# Editing a nanobody against a Chloroflexota phosphoheptose isomerase

The surface this nanobody covers on phosphoheptose isomerase from Chloroflexota consists of two helical stretches, a short loop and a largely hydrophobic C-terminal tail. All structures and outcomes here are computed rather than measured, with effects on binding predicted by assessing modelled interfaces.

Target sequence: MDIRQYFATVQAVIDTVPYAAVDAVVDALMQAAQSGNTVYIFGNGGGAATATHFGCDLAKRTNVDGQPRFRVISLTDNNALMTALSNDISYDQVFAEQLEPLVRAGDVVIGISGSGNSRNVLNAITVAHDAGAVTVGFSGFDGGKLDAMVDLPVHVNHNDMAMVEDIHLMLEHAICEKLRALRLAAAEMPVVAELNA

Starting nanobody: DVQLVESGGGLVQAGGSLGLSCAASGTFFFVIRMGWYRQAPGKQREMVATSSSSSKTDYADSAKGRFTISRDNAKNTVYLQMNSLKPEDTAVYYCNYQTLTRDGEPLSYWGQGTQVTVSS

The two are predicted to dock like this:
């Protein structure tokens, strides 16, 4: 596949994204910021890079003076903890072990797995569900187990990992742009007394 | 359709205390600001206290040090604790929710008002 055809295919796949599900993720994140809940994000490989980037964007790019800051933790950022949990327990538990002492009801937990079958992602989603968190799954291919397990499935229905990962990163950027736009609109609303009739 | 219901108004002696509450009957996508306003006979409605989504509070000068706004986001309820009440605090008290729709449209909701009367 040449480079031009790669992007033509990505464009076609983007048209099939479940945008109602993406809107539901925006809703959940807006509610989490309002309620002071925490957002957790994790994944493997390119999904880990996206988790870190999404966490960065939520923590900074969405900031608007006078609006509640996101409380966000990417579970892919502490390399020492990742290696300790992998060595001492298993790689299957690296996200679940980090999440279990932290997660509370009403938190938002975002698992990223292109195959939808990464065991460490699935194990952490189970912990989130049992804690009463809102679960979000970013998947590709056939969606795997992840797509069926989460409250808010975001399935990129395509059998190319690179294109799936590109679209997952595009989606987190678009979500953060929408969040910023909503928070700017909120910040510009005047106190009603100035509009008194 | 969302309705706001105020409660807690009534008659109280000067120097007394009164607590108001306002609960929304439905859910909102996002609440920008909750607030208490009042209108005395022959006067314009004025802001008394507001609480933003980031928990920042703002008070009218006449309320500072005597009134406290608080909120319970889980119950979608805003409160106004009024202490050291004076006859000039006599007014109809209204709650207001300023909200944002998913499409970024600002909306404003008002309660029916609750009478507060402070006798000398």
């Amino acid at each position: 596949m040449d480079i031009r055809q790669y992007f033509a295919t990505v464009q076609a796949v983007i048209d099939t994204v479940p945008y109602a599900a993406v809107d539901a993720v925006v809703d959940a994140l807006m509610q989490a910021a309002q309620s002071g809940n925490t957002v957790y994000i994790f994944g493997n490989g390119g999904g880990a890079a996206t988790a870190t980037h999404f966490g960065c964007d939520l923590a900074k790019r969405t900031n608007v003076d006078g609006q509640p800051r996101f409380r966000v933790i990417s579970l892919t950022d502490n390399n020492a903890l990742m290696t300790a949990l992998s060595n001492d327990i298993s790689y299957d538990q690296v996200f679940a072990e980090q999440l279990e002492p932290l997660v509370r009801a009403g938190d938002v937990v975002i698992g990223i797995s292109g195959s939808g079958n990464s065991r460490n992602v699935l194990n952490a989603i189970t912990v989130a569900h049992d804690a009463g968190a809102v679960t979000v799954g970013f998947s590709g291919f056939d969606g795997g187990k992840l797509d069926a397990m989460v409250d808010l499935p975001v399935h990129v229905n395509h059998n190319d990992m690179a294109m799936v990962e590109d679209i997952h990163l595009m989606l987190e950027h678009a979500i953060c742009e929408k969040l910023r736009a909503l928070r700017l609109a909120a910040a510009e609303m005047p106190v009603v007394a100035e509009l008194n009739a | 359709d969302v309705q706001l219901v105020e409660s807690g108004g009534g008659l109280v002696q000067a120097g007394g205390s009164l607590g108001l509450s306002c609960a929304a009957s439905g859910t909102f996508f996002f609440v920008i600001r909750m607030g208490w306003y009042r209108q005395a006979p022959g006067k314009q409605r004025e802001m008394v206290a507001t609480s933003s989504s980031s928990s920042k509070t703002d008070y009218a000068d006449s309320a500072k040090g005597r009134f406290t706004i608080s909120r319970d986001n889980a119950k979608n309820t805003v409160y106004l604790q009024m202490n050291s009440l004076k006859p000039e605090d006599t007014a109809v008290y209204y709650c207001n929710y300023q909200t944002l729709t998913r499409d970024g449209e600002p909306l404003s909701y008002w309660g029916q008002g609750t009478q507060v009367t402070v006798s000398s």

At the start, the binder's CDR1 lies across both helices, around target M30, Q34 and A186, while CDR2 reaches the loop at target G66. CDR3 covers target L182 and A185 and, together with the framework, holds the tail from M189 to V192. Each round edits the best design so far and is compared with it.

1. S53I/L100Y changes a CDR2 serine that grazes target Q34 and the G66 to P68 loop, and a CDR3 leucine resting on target L182 and A185. The modelled interaction gets far weaker. The variant cannot be placed reliably, so its contacts are unknown. Both replacements are bulkier, and either could crowd the interface.

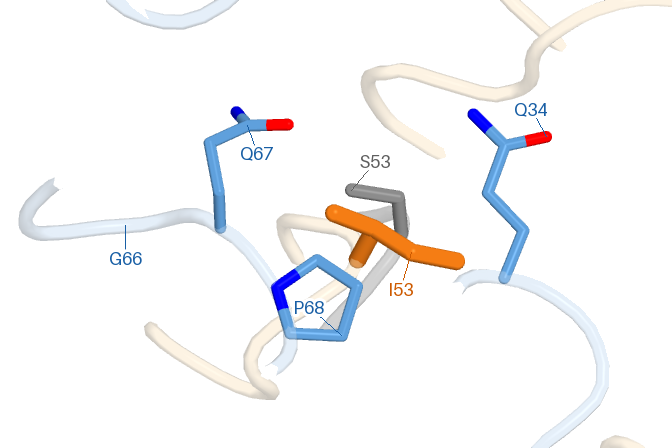
Binder edit S53I near target Q34, G66, Q67 and P68, with the old side chain gray, the new one orange and target residues blue. These views use one predicted model apiece and draw its polar contacts as dashes; only those that persist from model to model count as bonds in the text.

2. F30W/I32R alters two CDR1 residues: F30 lies against target M30, Q34 and A186, and I32 against A186 and M189. This is a much poorer predicted binder, with no dependable binding geometry. Tryptophan may be too large, or arginine may bring charge into a nonpolar spot, but the pair cannot tell us which.

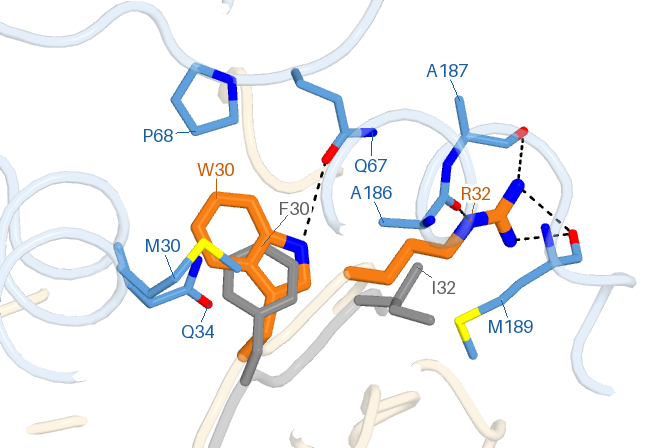
F30W/I32R with nearby target residues, including M30, Q34, A186 and M189.

3. L100A trims the leucine on target L182 and A185 down to a methyl side chain. The variant is expected to be a far weaker binder, and its placement is uncertain. Since the edit stands alone, position 100 clearly matters to the prediction. Alanine probably cannot reach far enough to cover this hydrophobic patch of helix.

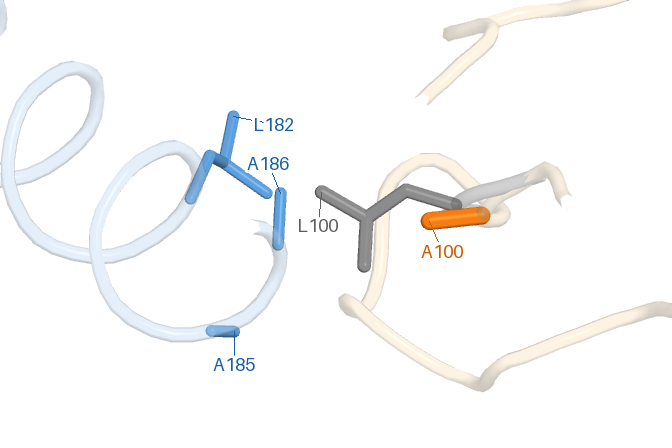
L100A beside target L182, A185 and A186.

4. Q98E/G104L acts on CDR3, where Q98 touches target M189 and V192 and hydrogen-bonds to the P190 backbone, while G104 only skims target L182 and A185. The modelled interaction becomes much weaker, without a trustworthy pose. Glutamate cannot donate a hydrogen bond as glutamine does, which may matter, although leucine could also disturb a turn that relies on glycine's flexibility.

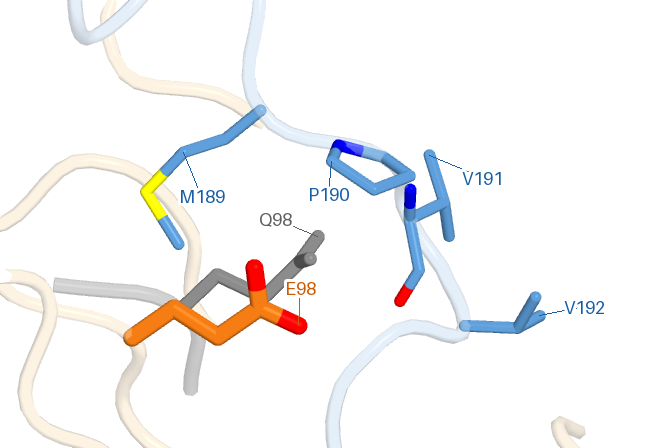
Q98E beside target M189, P190, V191 and V192.

5. F30Y/S53A edits the ring lying on target M30, Q34 and A186, and the serine at the edge of the target's short loop. The result is a better predicted binder and replaces the start as the best design so far. Y30 keeps the ring's contacts and adds a hydrogen bond to target Q67, while A53 remains peripheral. The new hydroxyl is a plausible reason, but neither edit is tested alone.

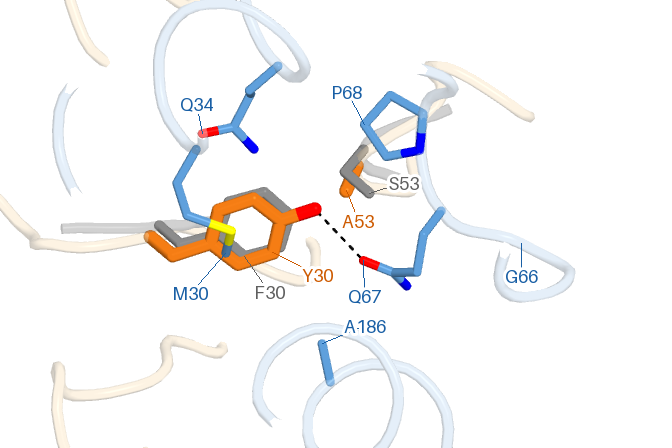
F30Y/S53A among target M30, Q34, A186 and the G66 to P68 loop.

6. S54Q/P106I replaces a CDR2 serine that hydrogen-bonds to the target G66 backbone and touches P68, and a CDR3 proline on target M189. The modelled interaction gets weaker. Q54 lies along the loop and bonds to the target Q67 backbone instead, and I106 still meets M189. Elsewhere, binder Q98 and W110 lose their packing with target V192, and binder L100 with A185, suggesting that the larger side chains shift the binder.

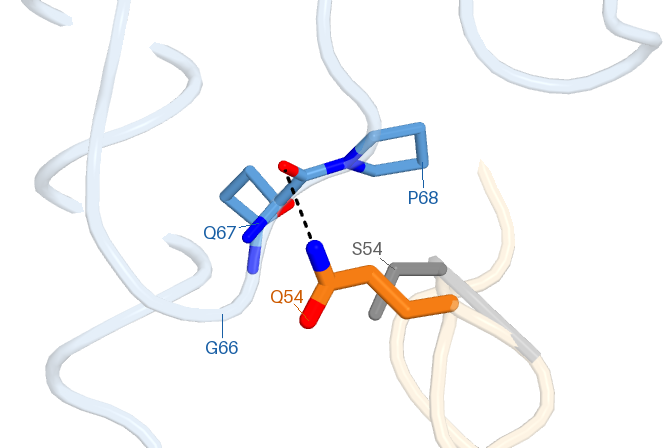
S54Q next to target G66, Q67 and P68.

7. G104R puts a long, charged side chain on a CDR3 position that hardly reaches target L182 and A185. Predicted binding is about the same, and the edit is not kept. R104 settles against target A181, L182 and A185, while binder L100 gains target A186 and binder W110 gains L195. However, binder R102 loses its backbone hydrogen bond to target K178, so gains and losses may cancel.

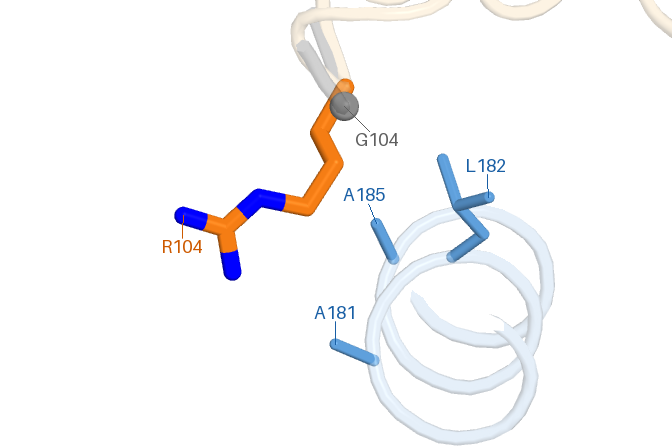
G104R alongside target A181, L182 and A185.

8. R33Y/S54A swaps two residues that hydrogen-bond to target backbone. In the best design so far, R33 of CDR1 bonds to P190 and touches V191, and S54 bonds to G66 and touches P68. The modelled interaction is essentially unchanged, so neither edit carries forward. Both bonds disappear, but Y33 keeps target V191 and A54 meets Q67 and P68. Binder Q98 gains contact with target V191 and a bond to the V192 backbone, which may compensate.

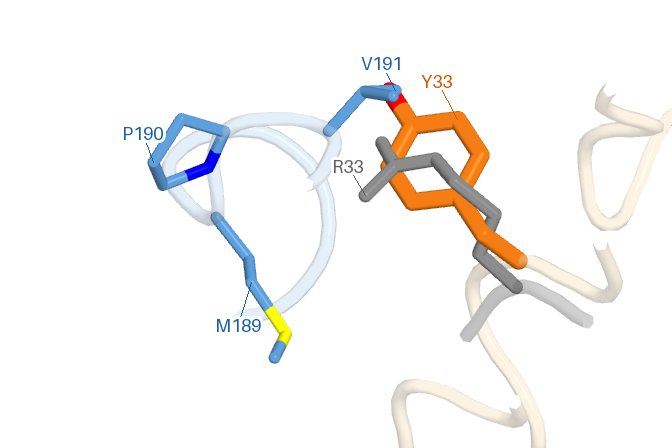
R33Y near target M189, P190 and V191.

9. F29K/L100K puts lysines in place of the CDR1 phenylalanine on target D27, M30 and L182 and the leucine on target L182 and A185. A far weaker binder is expected, and no reliable complex emerges. Lysine could in principle pair with D27, but exchanging two hydrophobic side chains around L182 for charges probably costs more.

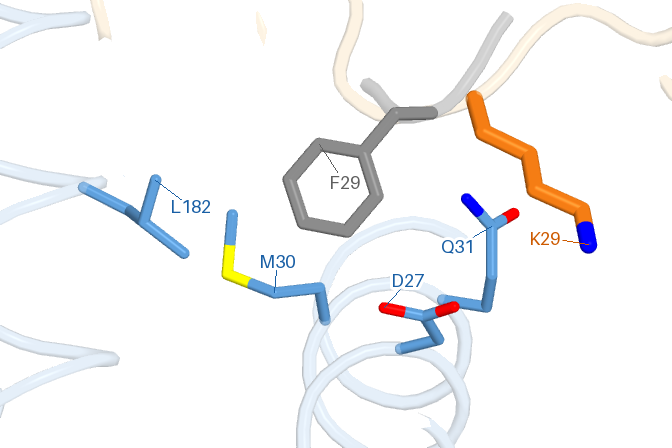
F29K, overlaid on the earlier design's pose, with target D27, M30, Q31 and L182.

10. Y30Q/D103N changes the tyrosine that covers target M30, Q34 and A186 and bonds to Q67, plus a CDR3 aspartate that brushes target K178. This makes a much poorer predicted binder whose position is unresolved. Losing the ring's broad surface seems the likelier cause, though removing a negative charge near K178 could contribute.

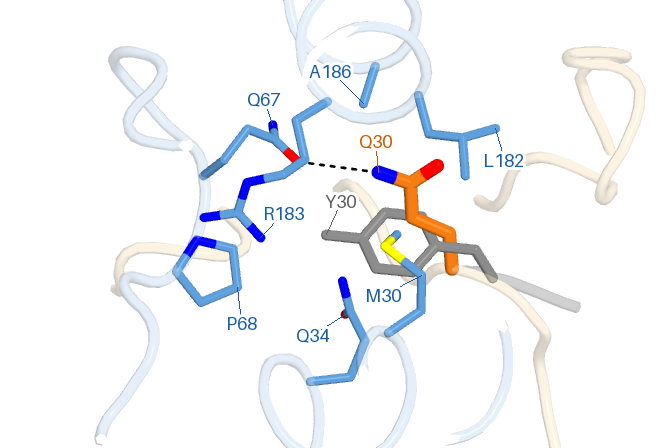
Y30Q with surrounding target residues, including M30, Q34, Q67 and A186.

11. L100R/L107V edits two CDR3 leucines, the first seated on target L182 and A185 and the second only just reaching M189. The modelled interaction gets far weaker, leaving no contacts that can be trusted. Arginine has length, but its charged tip probably suits that nonpolar patch poorly. The share due to L107V is unknown.

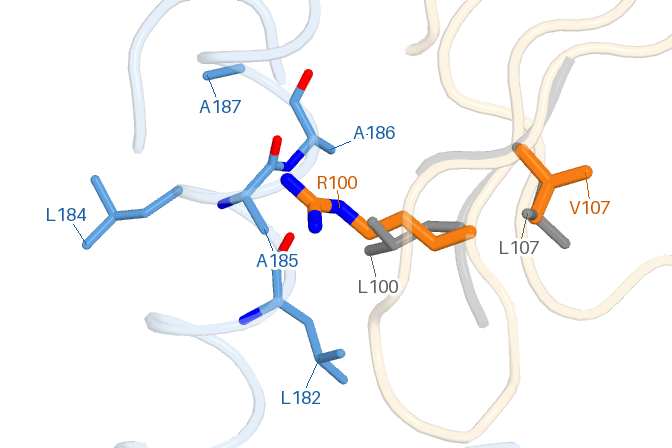
L100R/L107V, superimposed on the earlier design's pose, near target L182, A185 and A186.

12. A53E/R102N replaces an alanine lightly touching target Q34, Q67 and P68, and a CDR3 arginine that forms a salt bridge with target D27 and a backbone hydrogen bond to K178. The variant is expected to bind much more weakly and has no well-defined pose. Asparagine cannot preserve the salt bridge, which is a likely cost, and glutamate may also fit badly beside the loop.

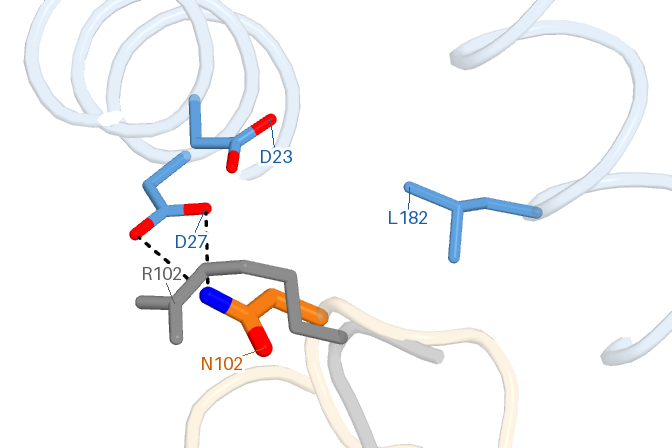
R102N near target D23, D27 and L182.

13. L100V keeps a hydrophobic residue at the position facing target L182 and A185 but changes its shape. It gives a far poorer predicted binder, with no reliable placement. Valine is shorter and branches closer to the backbone. Taken with L100A, this suggests that the patch needs leucine's reach and shape as well as its hydrophobicity.

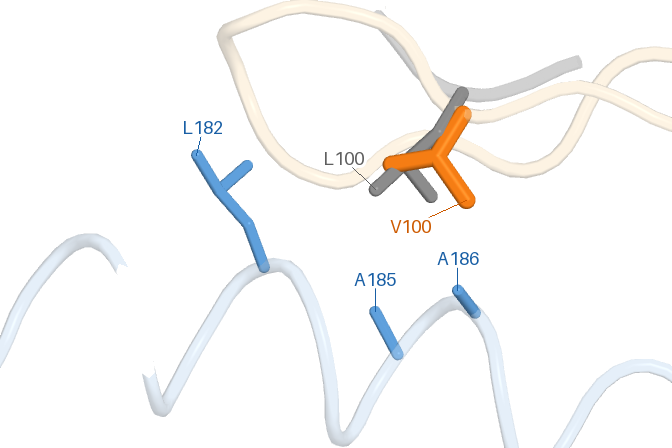
L100V beside target L182, A185 and A186.

14. R33L/S52K changes the arginine that bonds to the target P190 backbone and lies on V191, along with a CDR2 serine that has no consistent target contact. The modelled interaction becomes much weaker. Neither new residue holds a contact, and binder Q98 also loses its bond to P190. A looser grip on the tail may explain this, though the lysine's effect cannot be separated out.

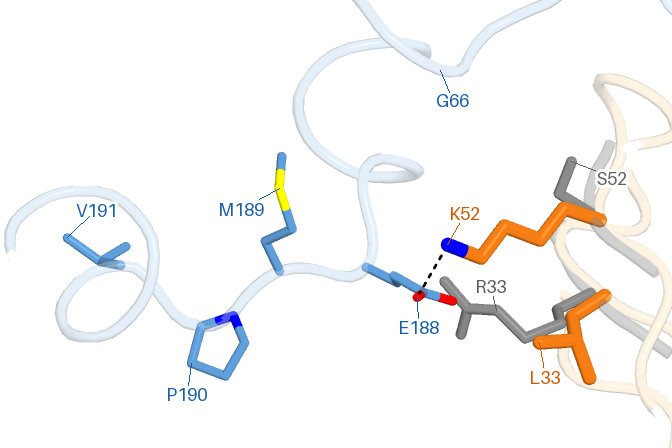
R33L/S52K with target G66 and the stretch from E188 to V191.

15. Y30H substitutes a different ring for the tyrosine that sits on target M30, Q34 and A186 and bonds to Q67. The design is expected to be a far weaker binder, and its contacts cannot be assigned. Histidine is smaller and more polar than either phenylalanine or tyrosine, so an aromatic ring alone appears insufficient here.

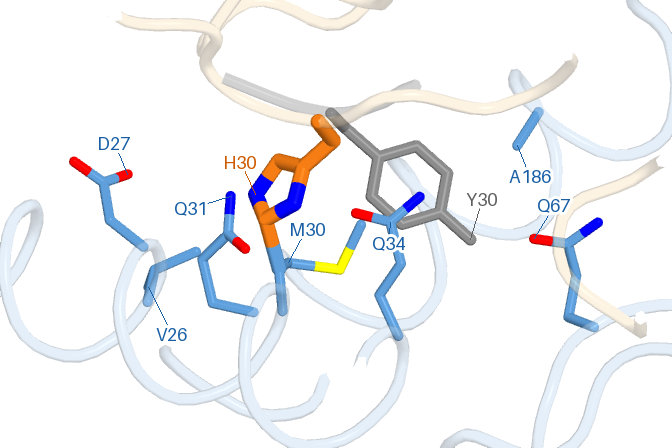
Y30H among target residues including M30, Q34, Q67 and A186.

16. I32V/R33Y edits neighbours in CDR1: I32 touches target A186 and M189, and R33 engages P190 and V191. The modelled interaction gets stronger, making this the best design so far. V32 retains both contacts, and Y33 spans target M189 and V191. Binder Q44, N73 and Q98 gain packing with target L195, Q34 and V191 respectively, while binder P106 loses M189. R33Y gave no net gain in round 8, so perhaps valine makes room for the ring, or S54A masked a benefit there.

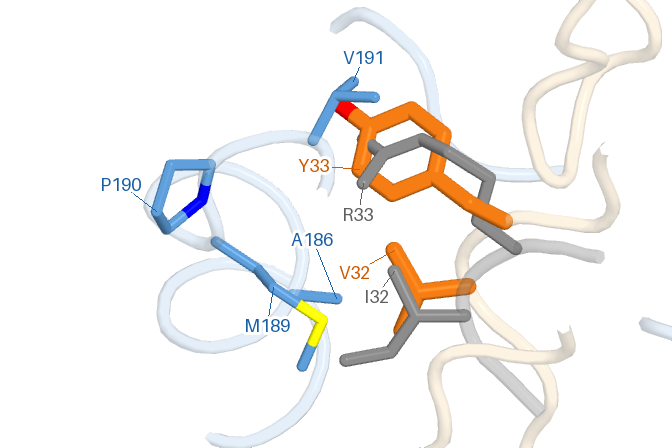
I32V/R33Y beside target A186, M189, P190 and V191.

17. F29L exchanges the ring on target D27, M30 and L182 for a smaller aliphatic side chain. This is a better predicted binder, and the edit is kept. L29 touches only D27 and M30, but the binder's F28 backbone now hydrogen-bonds to target Q31, Y33 bonds to the target M189 backbone, and P106 regains M189. Binder Q44, A53 and L100 lose contact with target L195, P68 and A186 respectively. The smaller residue may let CDR1 settle into better hydrogen-bonding positions.

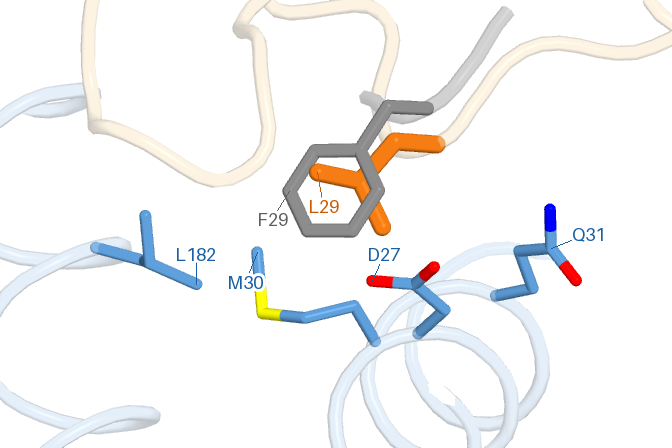
F29L next to target D27, M30, Q31 and L182.

The overall best design carries F29L/F30Y/I32V/R33Y/S53A. It is a far better predicted binder than the start, and its interface is modelled with confidence.

Final sequence: DVQLVESGGGLVQAGGSLGLSCAASGTFLYVVYMGWYRQAPGKQREMVATSSASSKTDYADSAKGRFTISRDNAKNTVYLQMNSLKPEDTAVYYCNYQTLTRDGEPLSYWGQGTQVTVSS

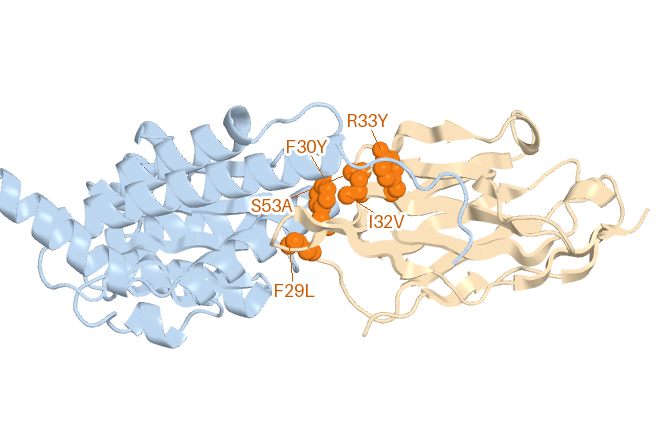
The whole final complex, with the target pale blue, the binder pale orange and side chains that differ from the start as orange spheres.

On the helices, the predictions favor closely fitted hydrophobic side chains with polar contacts around them. Keep leucine at binder position 100 against target L182 and A185, since every variant replacing it fares far worse. Position 30 suits tyrosine, which covers target M30, Q34 and A186 and bonds to Q67, although phenylalanine also fits. Leucine is preferred to phenylalanine at 29, and a compact hydrophobe serves at 32. Binder R102 supplies the salt bridge to target D27.

Along the tail, the predictions favor residues that both pack and hydrogen-bond to the target backbone, as binder Y33, Y37 and Q98 do from M189 to V192. Beside the short loop, the small binder residues A53 and S54 are sufficient.

The clearest things to avoid are shortening L100 and placing histidine at 30, both shown by single edits. Paired edits argue more tentatively against charge at binder positions 29, 32, 98 and 100, bulk at 53 and 54, and losing R102. Extra contacts alone, as with G104R, need not make the modelled interaction stronger.